User: The target is a phage/plasmid-like protein (TIGR03299 family) from Sphingobacteriaceae.

Target sequence: MAHNLAINPQNNEYSFFSRKEKAWHGLGTIVEDYPSSAEALKFAGLDYTVEKWPLFARDPQGHIADEQDVPDRFATVRTDNNAVLGTVGKEYEIIQNVDAFTFFDSVVGGEGILYETAGALGKGERIFITAKLPDYIRVGKGDCLEKYLVRP

Starting binder: MHRIYGLIKMEEKEDGEKILTLADFNNGEIYKFDKFTSKEEFKEKFEDPDDFFKEIHIDIWEFLQ

A model of the two together, with the target as the first chain:
């Protein structure tokens, strides 16, 4: 079966981890216990940074040697391997992988997120995280659950 | 672009009610969906919800049904 998992350039493994289960044809890293967010980030090959790089137009015919700046458009580039992930406008704010994990931890108010899987698709432009809330949140009254969830 | 989504929980309660909790890290939102959520409402929050999680072999819409 085809898959679109990204490759972690640091170890040439798929950017994917799974706790205790072989998911996705047994690809990626399988761990015995629930990782911390820092461990999950590294296991999933998500410890890369994304930057905005300027774009340039080049004459495909070669008649003009000079490159021209493309105004207000930027490439998003992962800096560990310089892969271009996409393009964005000047006002776009990049959410870093580490910040997504930090945000997730802060939203649940220190209850502890149990990360089940995480990984990247394509060249790393699409990131997924799957998690399981602690059991006492799952079985609590609505007000317990409401306390730990961000409103829309 | 650089998009990050999270599947927090797929829960089935004792009475058979199913709750799906998803995170959209790009705008800092967490959403809860249930059997009364229309497919149109679901897609409004996630531009490619079915395709994104299906690429990792999770059919989140089928779970809610």
């Amino acid at each position: 079966m085809a898959h679109n998992l990204a490759i972690n350039p640091q170890n040439n493994e798929y950017s994917f981890f799974s706790r205790k289960e072989k998911a996705w044809h047994g690809l990626g890293t399988i761990v015995e216990d629930y990782p911390s967010s820092a461990e999950a980030l590294k296991f999933a090959g998500l410890d890369y940074t994304v930057e905005k790089w300027p774009l340039f137009a080049r004459d495909p015919q070669g008649h003009i040697a000079d490159e021209q700046d493309v105004p207000d458009r930027f490439a998003t580039v992962r800096t560990d391997n310089n892969a271009v992930l996409g393009t964005v406008g000047k006002e776009y704010e990049i959410i870093q992988n580490v910040d997504a994990f930090t945000f997730f931890d802060s939203v649940v108010g220190g209850e502890g997120i149990l990360y089940e899987t995480a990984g990247a698709l394509g060249k790393g432009e699409r990131i997924f995280i799957t998690a399981k809330l602690p059991d006492y949140i799952r079985v609590g009254k609505g007000d317990c659950l409401e306390k730990y969830l961000v409103r829309p | 672009m650089h998009r990050i989504y999270g599947l927090i929980k797929m829960e089935e309660k004792e009475d058979g009610e199913k709750i799906l909790t998803l995170a959209d890290f790009n705008n800092g939102e967490i959403y809860k969906f249930d059997k009364f959520t229309s497919k149109e409402e679901f897609k409004e929050k996630f531009e490619d919800p079915d395709d994104f999680f299906k690429e990792i072999h999770i059919d989140i819409w089928e779970f809610l049904q």

All structures and binding effects discussed here are computed predictions, not measurements.

The first variant changes the binder's L to Y at position 7, F to V at 25 and K to Y at 32. L7 pairs its backbone with target I129 and A131 and touches T130, F25 rests against target A100, F103, F104 and I129, and K32 has no lasting contact. Tell me whether this affects binding.

Advisor: It seems to: predicted binding weakens, and the variant cannot be placed reliably. Valine may be too small for F25's hydrophobic patch, but the substitutions can't be judged separately. The starting design remains the current lead.

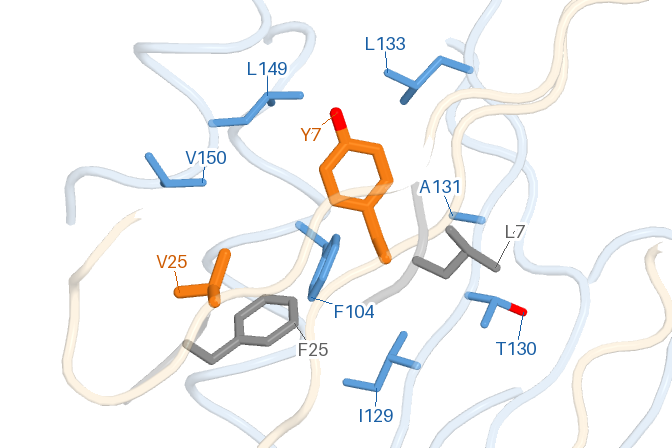
Binder L to Y at 7 and F to V at 25 near target F104, I129, T130 and A131, with old side chains gray, new ones orange and target residues blue. Dashes in these pictures mark polar contacts in a single prediction; the text counts only contacts that most of the models share.

User: Weaker or stronger: Y to M at position 5, E to M at 29 and F to W at 52? Y5's backbone pairs with target I127 and I129, E29 holds no partner, and F52 lies against target R126 and F128.

Advisor: Neither, by prediction. The modelled placement is too uncertain to interpret, and the current lead stays.

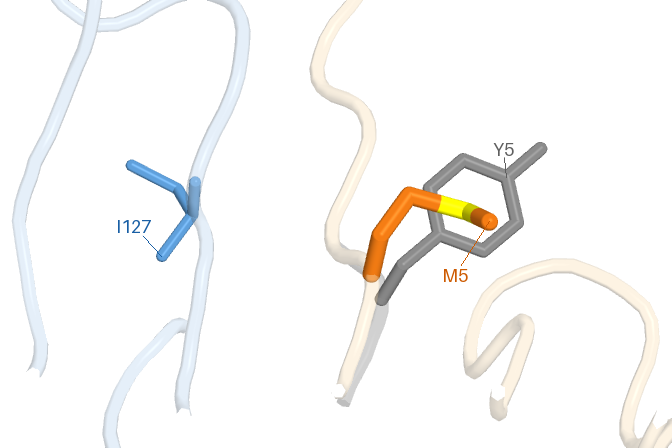
Binder Y to M at 5 beside target I127.

User: Is K to L at position 9, with T to I at 21 and F to T at 52, an upgrade? K9 grazes target L133 and L145, T21 has no regular contact, and F52 touches target R126 and F128.

Advisor: Yes, it's a large predicted upgrade, and all three carry forward. The binder shifts: L9 forms backbone hydrogen bonds with target A131 and L133 and touches K132, I21 meets target L145, and T52 gives up F52's contacts. Longer strand pairing and hydrophobic side chains near the target's leucines plausibly help, though no substitution is isolated.

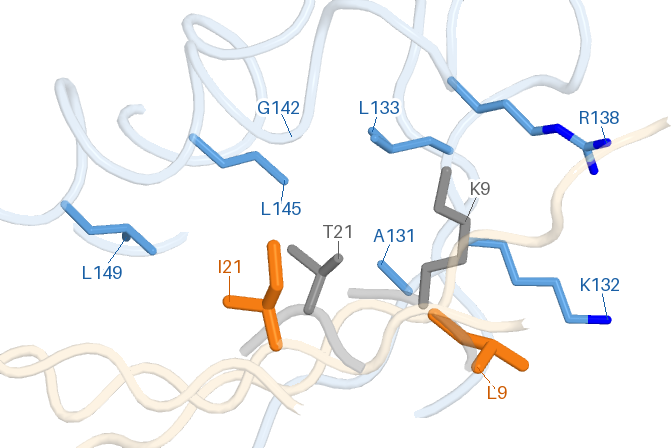
Binder K to L at 9 and T to I at 21 near target A131, K132, L133 and L145.

User: Would I to W at position 4 make the binder better? I4 nestles among target I95, A100 and I127.

Advisor: Probably not; it looks worse than the current lead. W4 only brushes target I127, and the binder shifts, losing M1's hydrogen bonds to target T76 and L85. The bulky ring probably doesn't fit the pocket.

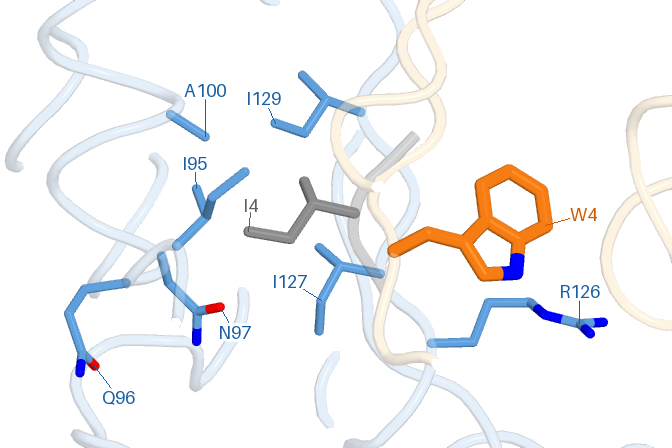
Binder I to W at 4 among target I95, A100 and I127.

User: Evaluate H to E at position 2, L to K at 9 and N to E at 26. H2 touches target V50 and L85 and hydrogen-bonds to Y92, I95 and N97. L9 pairs with target A131 and L133, and N26 hydrogen-bonds to target Y92.

Advisor: It probably underperforms the current lead by a wide margin, with no dependable placement. Disrupting H2's hydrogen bonds is a plausible cause, but either other substitution could contribute.

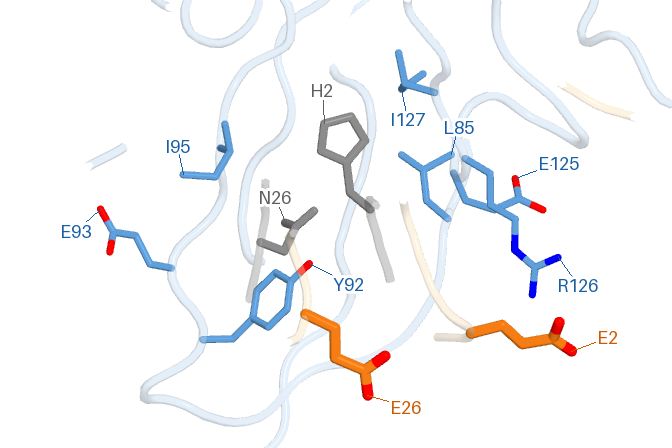
Binder H to E at 2 and N to E at 26, laid onto the earlier pose near target L85, Y92 and I95.

User: Tell me whether L to I at position 9 affects binding. Besides its backbone pairing, L9 leans on target K132.

Advisor: It doesn't appear to, so leucine stays. I9 loses the K132 contact but keeps the hydrogen bonds to target A131 and L133, suggesting that either hydrophobic shape supports the pairing.

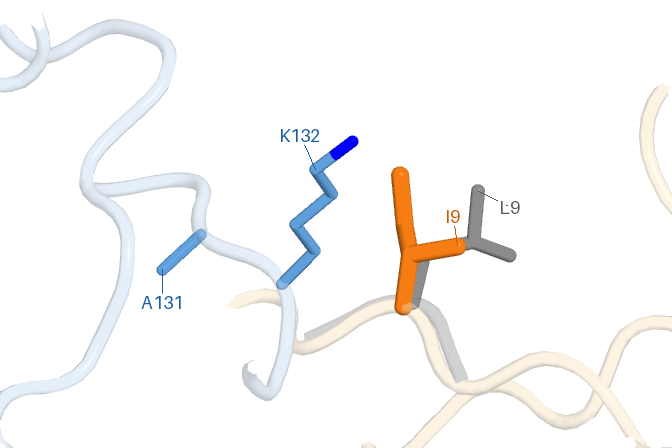
Binder L to I at 9 beside target A131 and K132.

User: Weaker or stronger: I to S at position 4, the residue between target I95, A100 and I127?

Advisor: Weaker, as modelled. S4 reaches only target I127, and the shifted binder loses L9's pairing with target A131. With serine and tryptophan both falling short, the pocket seems to prefer a medium-sized hydrophobic side chain.

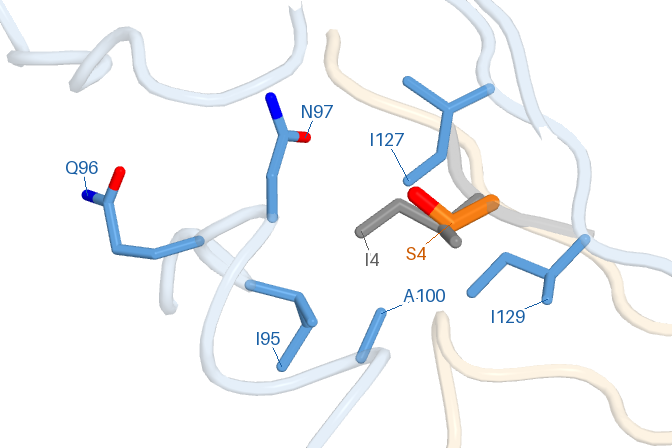
Binder I to S at 4 among target I95, A100 and I127.

User: Is E to Y at position 12, with F to N at 36 and F to L at 42, an upgrade? E12 skims target R138 and V139, and neither phenylalanine engages the target.

Advisor: Yes, it's a predicted upgrade and becomes the current lead. The binder shifts, Y12 lies along target V139, G140 and K141, and binder K13 pairs its backbone with V139. A flat ring may suit that loop, especially at the glycine. N36 and L42 stay off the interface but could act through the fold, so the credit can't be assigned.

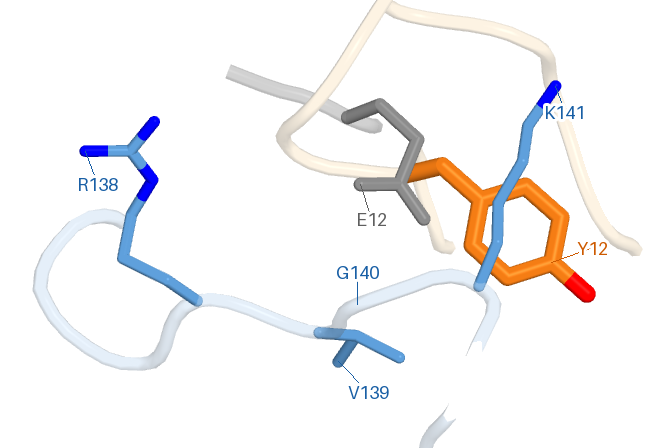
Binder E to Y at 12 beside target R138, V139, G140 and K141.

User: Would N to K at position 27, F to Y at 46 and E to D at 62 make the binder better? Only N27 reaches the target, lightly, at R151.

Advisor: Probably not; it looks worse. None of the new residues holds a contact, and binder Y12 and K13 lose their grip on target V139. Lysine near R151 could be repelled, but the contacts don't explain that distant loss.

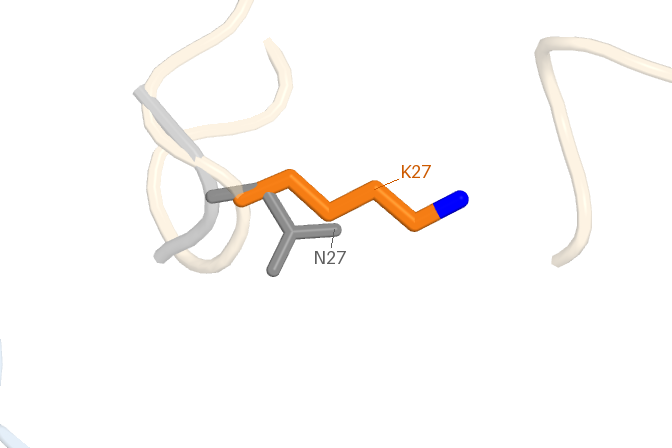
Binder N to K at 27, with no target residue close enough to draw.

User: Evaluate D to F at position 15. D15 forms a salt bridge with target K141.

Advisor: It probably underperforms the current lead. F15 just grazes target R138, and binder Y12 slips off target V139 and G140. The lost charge pair likely helped hold the two loops together.

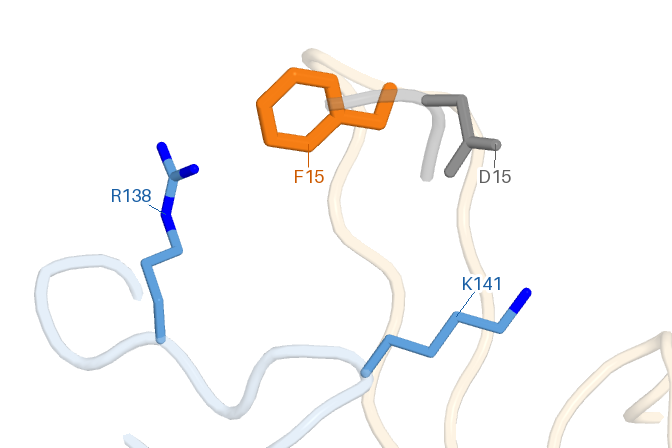
Binder D to F at 15 near target R138 and K141.

User: Tell me whether K to N at position 32 affects binding. K32 now rests against target L145.

Advisor: It seems to: computed binding weakens. N32 still touches L145, while binder I8 loses target I113. Lysine's long hydrocarbon stem may cover leucine better, though the contacts don't settle this.

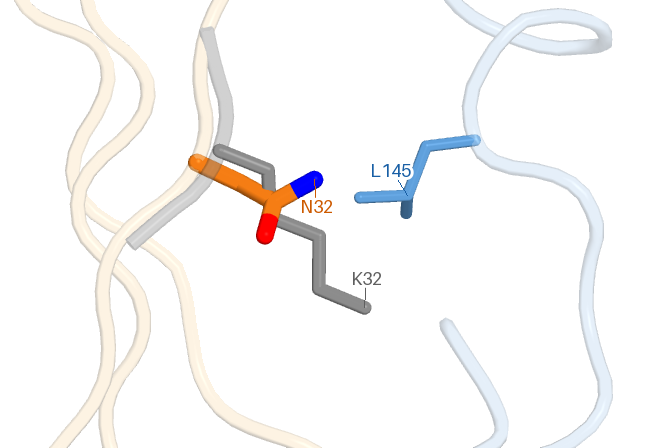
Binder K to N at 32 beside target L145.

User: Weaker or stronger: D to Y at position 50? D50 sits in a helix, with no persistent target partner.

Advisor: Stronger, by prediction, so Y50 joins the current lead. It has no persistent partner either, although binder A23 now meets target F103. The effect may be indirect; the contacts offer no clear explanation.

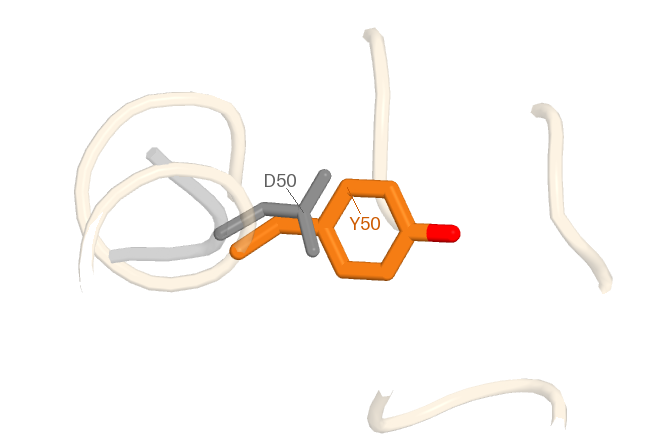
Binder D to Y at 50, with no target residue close enough to draw.

User: Is D to E at position 24 an upgrade? D24 lightly touches target P152.

Advisor: No, it's predicted to be a sideways move, and D24 stays. E24 keeps the charge and drops a faint contact that probably matters little.

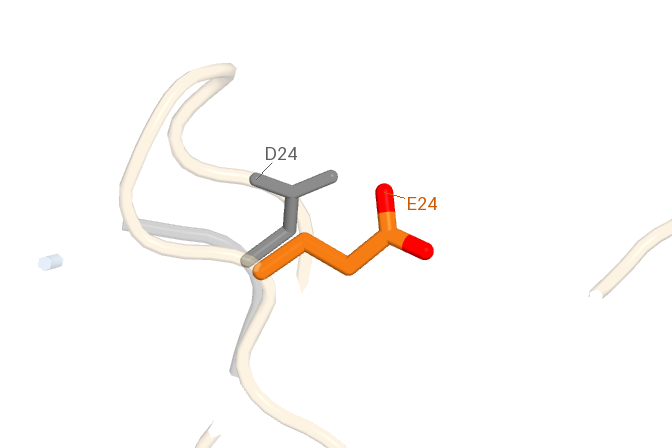
Binder D to E at 24, with no target residue close enough to draw.

User: Would R to W at position 3, E to D at 29 and T to D at 52 make the binder better? R3's backbone pairs with target E125 and I127, E29 forms a salt bridge with target R151, and T52 now hydrogen-bonds to target R126.

Advisor: Probably not; it looks worse. W3 keeps the pairing and touches target R126, while D52 meets target L121 and forms a salt bridge with R126. However, D29 loses R151, and binder E55 loses L121 and R126. The shorter D29 may not reach, and D52 may simply displace E55, but neither effect is isolated.

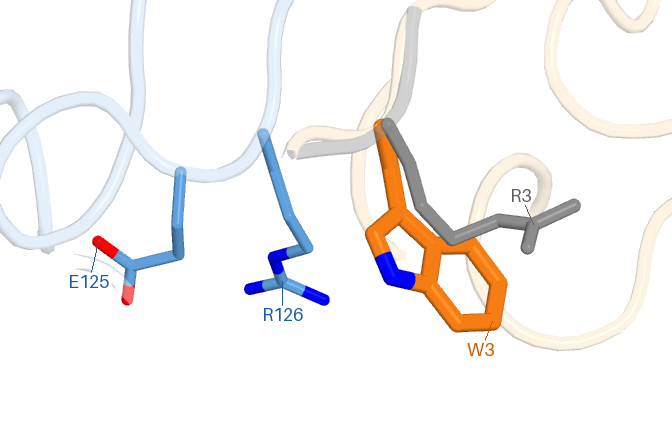
Binder R to W at 3 beside target E125 and R126.

User: Evaluate R to E at position 3, I to V at 21 and D to Y at 24. R3 pairs with target E125 and I127, I21 now lies against target L149, and D24 brushes target P152.

Advisor: It probably underperforms the current lead, and badly. E3 keeps the pairing and adds a salt bridge to target R126, but V21 scarcely reaches target L145 and L149, and Y24 holds nothing. Binder A23, F25 and E29 also lose target F103, P152 and R151, respectively. Loosening of this mostly hydrophobic face may outweigh the new charge pair.

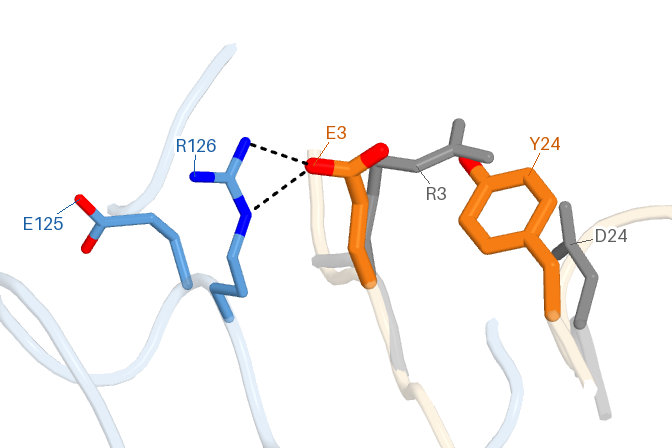
Binder R to E at 3 and D to Y at 24, with target E125 and R126.

User: Tell me whether M to F at position 1, E to D at 14 and F to S at 53 affect binding. M1 hydrogen-bonds to target T76 and touches Y92, E14 lies against target G140 and hydrogen-bonds to K141, and F53 covers target F128 and T130.

Advisor: They seem to: predicted binding weakens sharply, and the binder sits differently altogether. F1 grazes target D135, D14 moves to target R73 and T87 through G89, and S53 has no partner. Removing F53's ring may matter, but three separate attachment points change together.

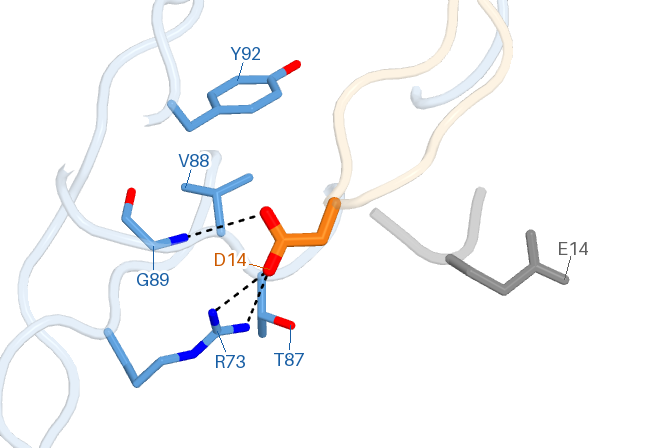
Binder E to D at 14 near target R73, T87, V88 and G89, with the old binder laid onto the new pose.

User: Which design comes out best, and what does this target want?

Advisor: The best has L9, Y12, I21, N36, L42, Y50 and T52. It is predicted to bind far better than the start, with a confidently modelled interface.

Final binder: MHRIYGLILMEYKEDGEKILILADFNNGEIYKFDKNTSKEELKEKFEDPYDTFKEIHIDIWEFLQ

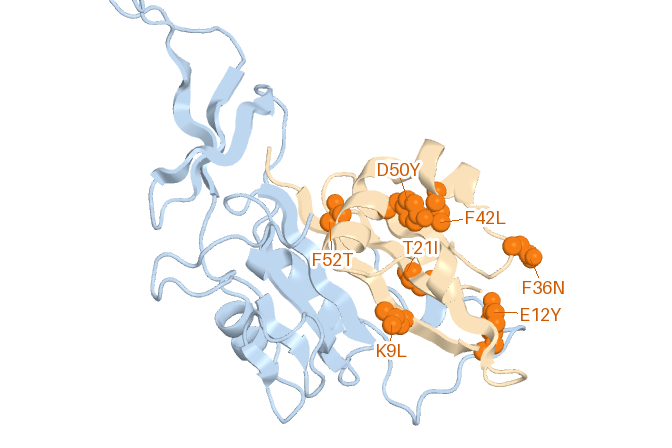
The final complex, with the target pale blue, the binder pale orange and side chains that differ from the start as orange spheres.

The predictions favor a binder strand whose positions 3, 5, 7 and 9 pair through the backbone with the target from E125 to A131. Position 4 needs a medium hydrophobic side chain, and leucine or isoleucine suits 9. Binder H2 hydrogen-bonds to target Y92, I95 and N97.

The favored design also covers target F103 and F104 with F25, L149 with I21, and F128 with F53, though these were only changed in combinations. At the target's loop from R138 to K141, the predictions favor an acid at binder position 15, alongside Y12. They also prefer lysine to asparagine at 32 and, for unclear reasons, tyrosine to aspartate at 50.

They argue against very large or small polar residues at 4, against removing the charge at 15 and, more tentatively, against trading established contacts for a new salt bridge to target R126.